Target, a DUF4252 domain-containing protein from Flavobacterium: MKNIIALSLALFLVSCGVKTPYAAFKKENKEQVAVSFGASRFLVKTIVGKKEFESLNSQVSGIKKFHILVSKPNPELLKENFKVFLKENDFEEIFQVNNVKDKVRIYSFEKGEDLKELLIEIENDSEIVLLKVQGDLKINDLGSLTAFNDLK

Starting binder, a 63-residue minibinder: SERQEILEQIVKTAREAVSILKKLNGDDDDDDDDDDDPDDEAAAALIKLMVSLIQLVIQLINL

In silico complex, binder last:
């Protein structure tokens, strides 16, 4: 019974396509990850409440899943592998800001004209935090962000 | 300056996430495998911080 249901679900999932590249990256770098946590939009909405979730949704809509990864200290290999992951999976850097010690970088993954994933990298002097949102995303000023990158 | 203020808030919020993790994982041992679940309070705190970080980052983009 359980085995038959699991086989049916696995076949169905295969027809849906490929594992996310981010899941493979996380598995490869598990030794330098302190916590990795994924949450559905339902769980997030339940925890933060309807009002706060609507505020988030007004800024970036269409999020179906959220992921957070917090690294262990001094994650040199994870950082190197993250750069490789971004290149191999066609993530584009759309935004960067830094000061003396800290950096925030944002990467997007698009399929055709559709924004599917955003990755937010927050780096301080010892750890990195990776935030990923995925779904059918919409941000008001995505075109403006692309123009900022070109002005560089 | 508005950019630097928001950047500082983002980093402070990320540091809080790291601090919560350190209190949970570094209290006693590295219970990396028998961690049957993250503490419910810790998971909720991380989710709240995650949402806050996303909102701050979107604010920063829109400046």
């Amino acid at each position: 019974m359980k085995n038959i249901i699991a086989l049916s679900l696995a076949l169905f999932l295969v027809s849906c396509g490929v594992k996310t590249p981010y899941a493979a990256f996380k598995k490869e770098n598990k030794e330098q990850v302190a916590v990795s946590f994924g949450a559905s939009r339902f769980l997030v909405k339940t925890i933060v409440g309807k009002k706060e979730f609507e505020s988030l949704n007004s800024q970036v809509s269409g999020i179906k899943k959220f992921h957070i990864l917090v690294s262990k200290p001094n994650p040199e290999l994870l950082k190197e592998n993250f750069k490789v992951f971004l290149k191999e999976n066609d993530f584009e850097e759309i935004f960067q800001v830094n000061n003396v010690k800290d950096k925030v970088r944002i990467y997007s993954f698009e399929k055709g004209e559709d924004l599917k994933e955003l990755l937010i990298e927050i780096e301080n002097d010892s750890e990195i935090v990776l935030l990923k949102v995925q779904g059918d995303l919409k941000i008001n000023d995505l075109g403006s962000l692309t123009a900022f990158n070109d002005l560089k | 300056s508005e950019r630097q203020e928001i950047l500082e808030q983002i980093v402070k919020t990320a540091r809080e996430a790291v601090s919560i993790l350190k209190k949970l994982n570094g209290d006693d041992d590295d219970d990396d495998d028998d961690d049957d679940d993250p503490d419910d309070e810790a998971a909720a705190a991380l989710i709240k911080l995650m949402v806050s970080l996303i909102q701050l980052v979107i604010q920063l983009i829109n400046l």

All structures and binding effects here were computed, not observed in experiments.

## Candidate 1

After Q to V at position 55 and V to Q at position 57, predicted binding fell sharply. In helix 2, Q55 had hydrogen-bonded to target S55 and Q59, while V57 had rested against target I106 and I120. The candidate could not be placed reliably. Losing hydrogen bonds or putting an amide against hydrocarbon could each have been responsible.

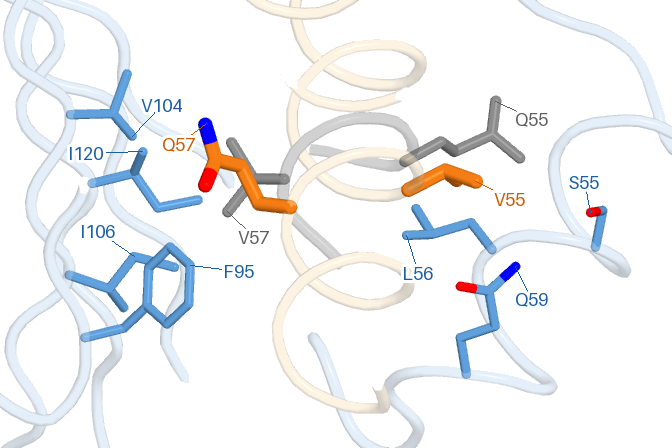
The swaps at 55 and 57 near target S55, Q59, I106 and I120, with old side chains gray, new ones orange and target residues blue. Dashes in these pictures mark polar contacts in a single prediction; only those that persist from model to model count as bonds in the text.

## Candidate 2

Q to M at position 4 produced tighter predicted binding. In helix 1, Q4 had grazed target N99; methionine brushed V97 and N98 as well. A flexible, nonpolar side chain may have suited this edge, though such light contacts explained little. This became the reference.

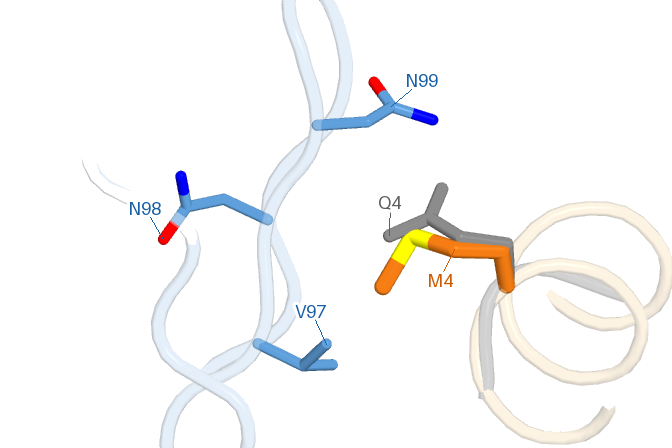
Q to M at position 4, beside target V97, N98 and N99.

## Candidate 3

D to A at position 29 and L to R at position 46 greatly reduced modelled affinity. Loop residue 29 lost a faint contact with target K30. In helix 2, L46 had touched target F37 and I68, but arginine kept only F37, and binder M50 and V51 each lost a hydrophobic partner. Charge on this oily surface was a plausible cause, although not tested alone.

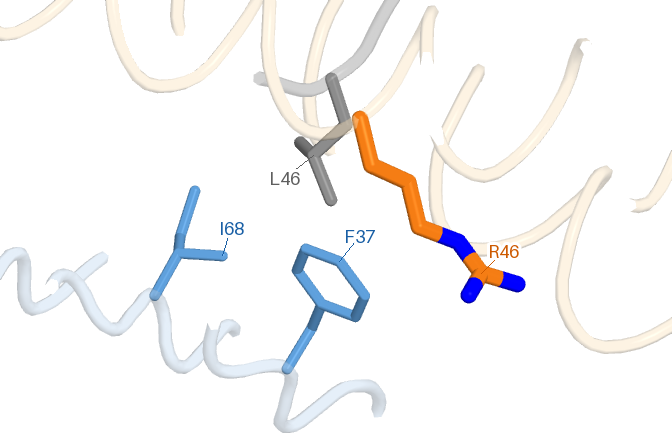
L to R at position 46, with target F37 and I68.

## Candidate 4

Once L to F at position 60 and L to N at position 63 were introduced, the predicted interaction weakened greatly. Phenylalanine kept leucine's contacts with target F95 and V97, and neither residue at the terminal position 63 held the target. Binder L7 lost target N98 and N99, perhaps because the bulkier ring displaced helix 1.

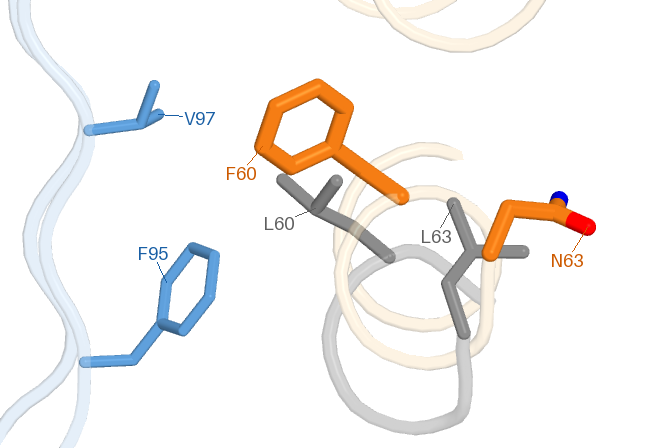
The swaps at 60 and 63, with target F95 and V97.

## Candidate 5

Computed binding was reduced after A to P at position 43. Alanine in helix 2 had sat against target F37, whereas proline made no lasting contact. Lacking a backbone NH, proline may also have disturbed the helix.

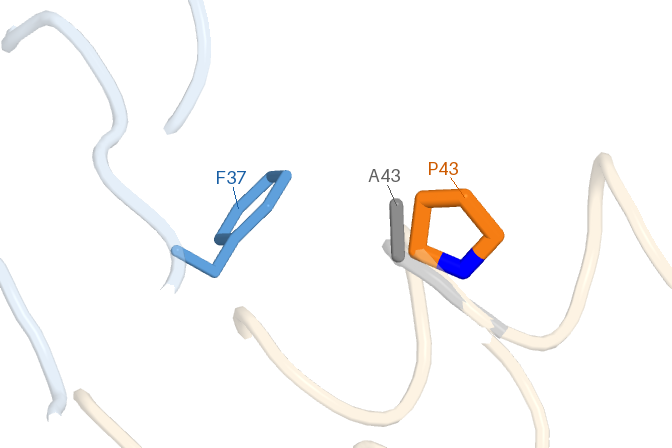
A to P at position 43, near target F37.

## Candidate 6

V to I at position 11 left predicted binding essentially unaltered. Both side chains lay against target loop residue D102, so the extra carbon found no new partner. The reference kept valine.

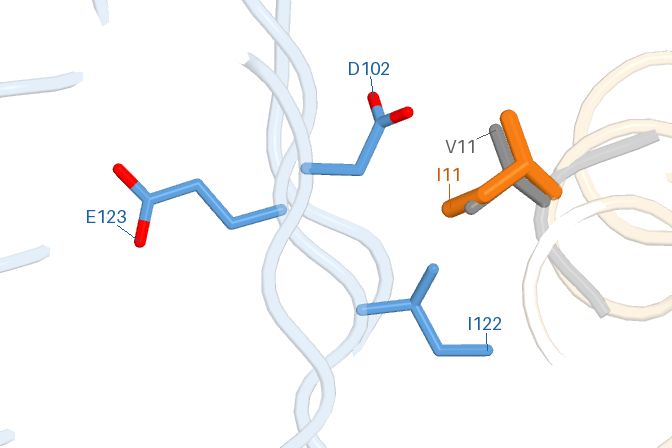
V to I at position 11, with target D102, I122 and E123.

## Candidate 7

V to M at position 18 and L to Y at position 21 were roughly neutral for predicted affinity. Both helix 1 positions lost target V70, and position 21 also traded I68 for A34 while keeping V35. Binder A14 and M50 gained contacts, possibly compensating. Neither swap was kept.

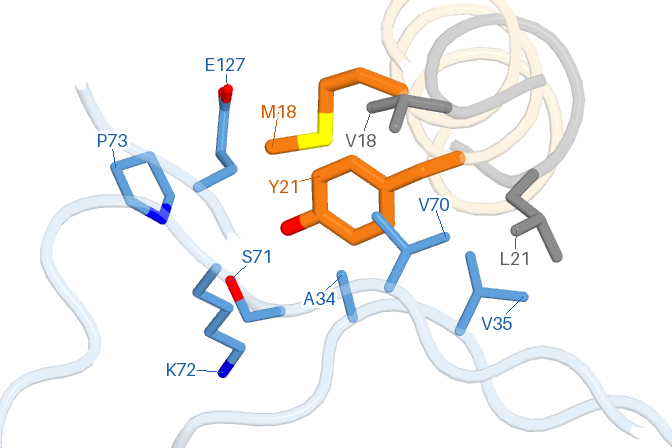
The swaps at 18 and 21, near target A34, V35, V70 and E127.

## Candidate 8

With L to V at position 21 and K to I at position 22, the modelled interaction persisted about as before. Valine retained target V35 and V70 and exchanged I68 for A34. Isoleucine gave up lysine's salt bridge to target E127, suggesting that the charge pair was dispensable in this combination. The reference stayed.

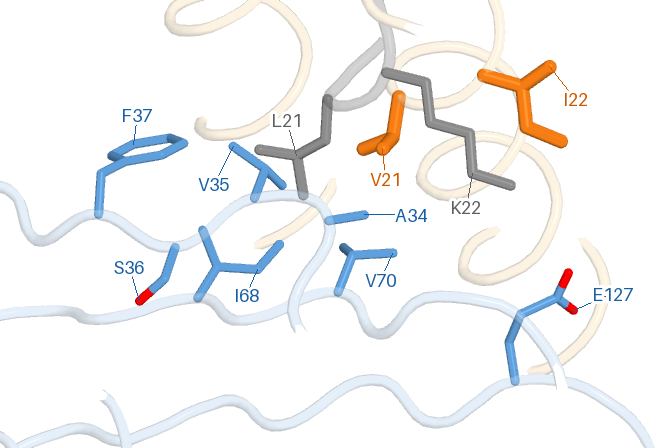
The swaps at 21 and 22, near target V35, I68, V70 and E127.

## Candidate 9

After R to Y at position 3 and A to L at position 44, predicted binding dropped steeply. Neither residue at position 3 engaged the target steadily, and L44 in helix 2 touched target I47 as alanine had. Binder I54 lost target L131, but that had also happened harmlessly in candidate 8. Crowding by leucine was possible, but the contacts left the drop unexplained.

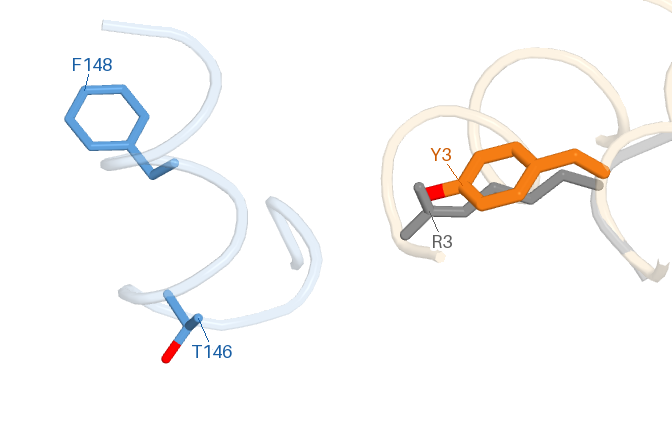
R to Y at position 3, with target T146 and F148.

## Candidate 10

L to E at position 60 produced weaker computed binding. Leucine had covered target F95 and V97, while glutamate reached only F95. A carboxylate was probably a poor match for these nonpolar strand residues.

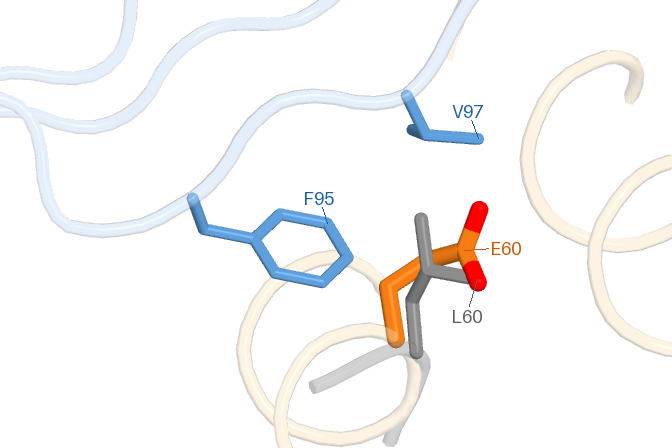
L to E at position 60, against target F95 and V97.

## Candidate 11

L to H at position 7 and L to F at position 60 cut predicted affinity severely. L7 had lain against target N98, N99 and V104. Histidine lost N98, added V97 and D102, and hydrogen-bonded to N99, while F60 kept leucine's partners. Both candidates carrying F60 had fared very poorly, casting suspicion on the ring without isolating it.

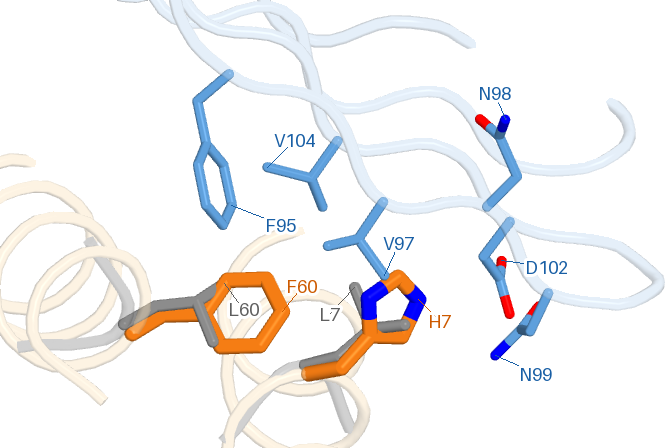
The swaps at 7 and 60, with target F95, V97, N99, D102 and V104.

## Candidate 12

Once L to Q at position 7 was introduced, the modelled interaction weakened. Glutamine touched target V97 and hydrogen-bonded to the backbone of D102, but lost all three of leucine's partners. As with histidine, a new hydrogen bond apparently could not replace a snug nonpolar side chain.

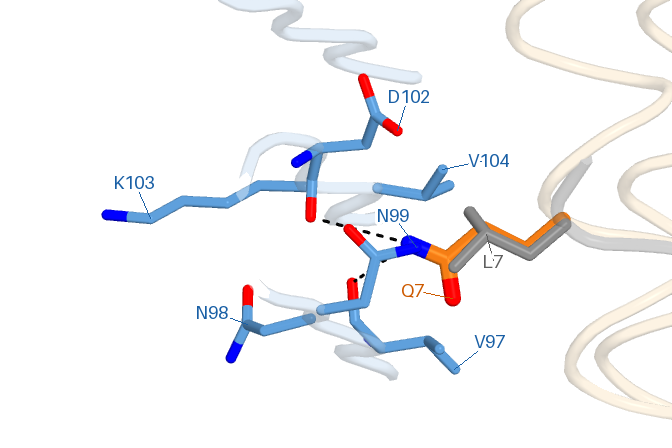
L to Q at position 7, near target V97, N99, D102 and V104.

## Candidate 13

Predicted binding improved after D to P at position 30 and D to L at position 34. Both lay in the binder's aspartate-rich loop, and neither new residue held the target; D34 had only grazed target G38. Elsewhere, binder R3, L21 and M50 gained target V97, S36 and H67, respectively, while L46 lost I68. Less negative charge or a stiffer loop may have helped indirectly. Both swaps entered the reference.

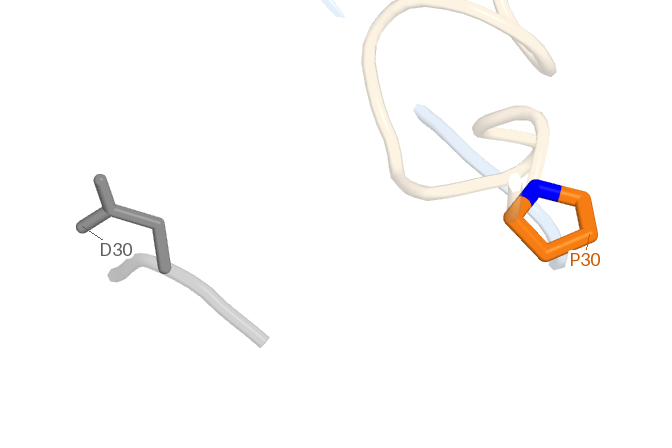
D to P at position 30, with the old binder overlaid on the new pose and no target residue close enough to draw.

## Candidate 14

D to V at position 32 and I to L at position 54 produced weaker predicted binding. Loop residue 32, previously without a steady partner, skimmed target S36. In helix 2, leucine kept isoleucine's contacts with target L56, F66 and V133 but lost L131, and binder Q55 lost its hydrogen bond to target S55. Either swap could have been the cause.

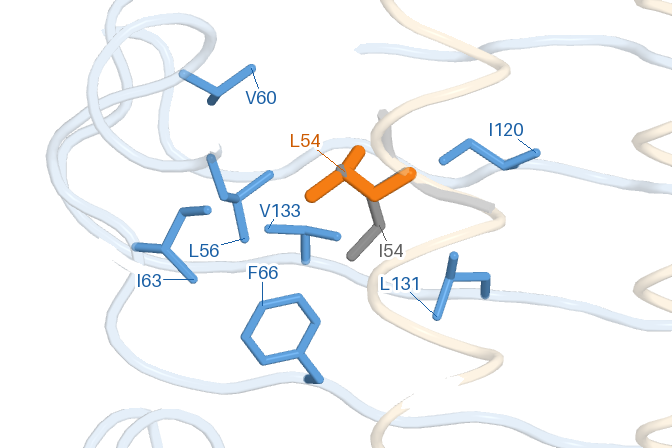
I to L at position 54, among target L56, F66, L131 and V133.

## Candidate 15

V to M at position 11 was about neutral for computed affinity. Methionine reached beyond target D102 to I122 and N124, while binder M50 lost target H67. As with isoleucine, added size brought no net benefit, and valine stayed.

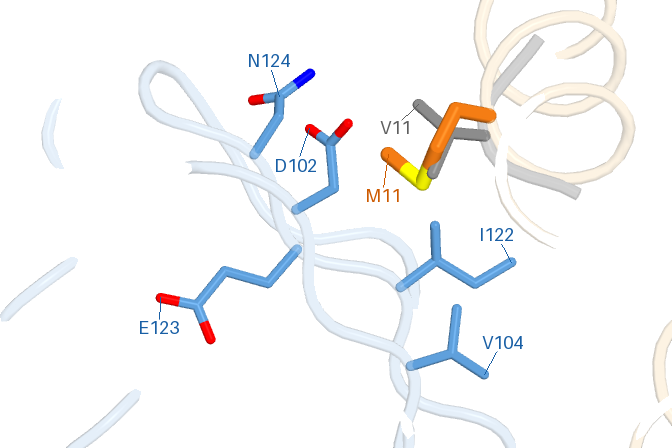
V to M at position 11, with target D102, I122 and N124.

## Candidate 16

With D to V at position 32 alone, the predicted interaction weakened. Valine only brushed target V35 and S36, while binder L21, I47 and M50 lost target S36, A39 and F37, respectively. Removing a loop aspartate was therefore not always helpful. This swap could also have accounted for candidate 14, leaving the effect of leucine at 54 unresolved.

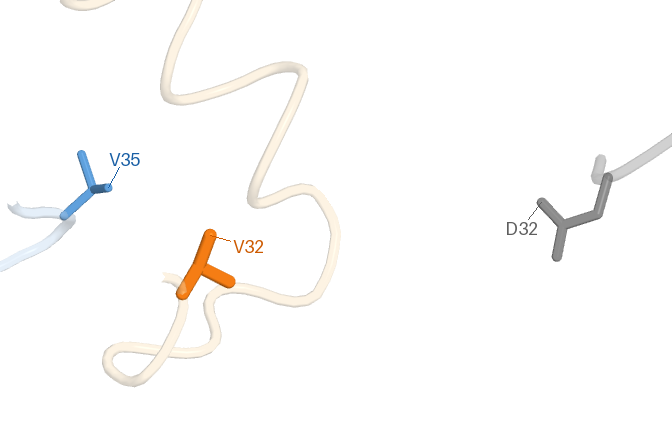
D to V at position 32, near target V35, with the old binder overlaid on the new pose.

## Final design

The best design was candidate 13, carrying Q to M at position 4, D to P at position 30 and D to L at position 34. Its predicted binding was far better than the starting binder's, and its interface was modelled with confidence.

Final sequence: SERMEILEQIVKTAREAVSILKKLNGDDDPDDDLDDDPDDEAAAALIKLMVSLIQLVIQLINL

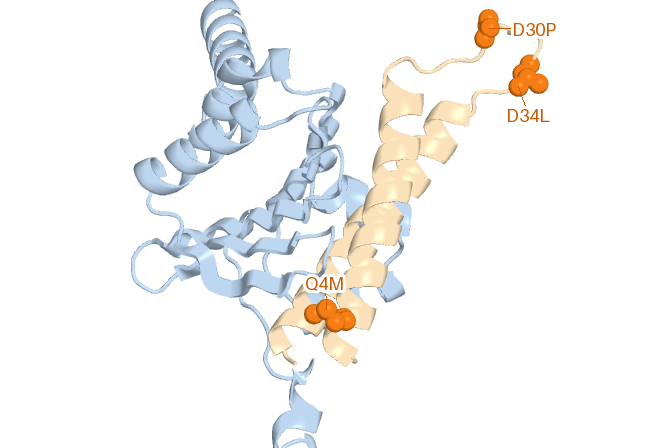
The final complex, with the target pale blue, the binder pale orange and side chains changed from the start as orange spheres.

## What the predictions favored

The predictions favored a nonpolar face on helix 2. Binder L46, I47 and M50 gathered around target F37; V51 and I54 met target L56; L53 and V57 covered target I122 and I120; and L60 and I61 met target F95. Binder Q55 supplied hydrogen bonds to target S55 and Q59. Many of these positions were never varied alone, so their importance was inferred largely from contacts.

Leucine was preferred at binder positions 7 and 60, and alanine at 43. Position 11 accepted valine, isoleucine or methionine, and 18, 21 and 22 tolerated paired swaps. The predicted gains came from the periphery: methionine at 4, and proline at 30 together with leucine at 34.

The predictions argued against glutamine at 7, glutamate at 60, proline at 43 and valine at 32. Paired swaps also raised doubts about polar residues at 7, 46 and 57, valine at 55, and extra bulk at 44 and 60.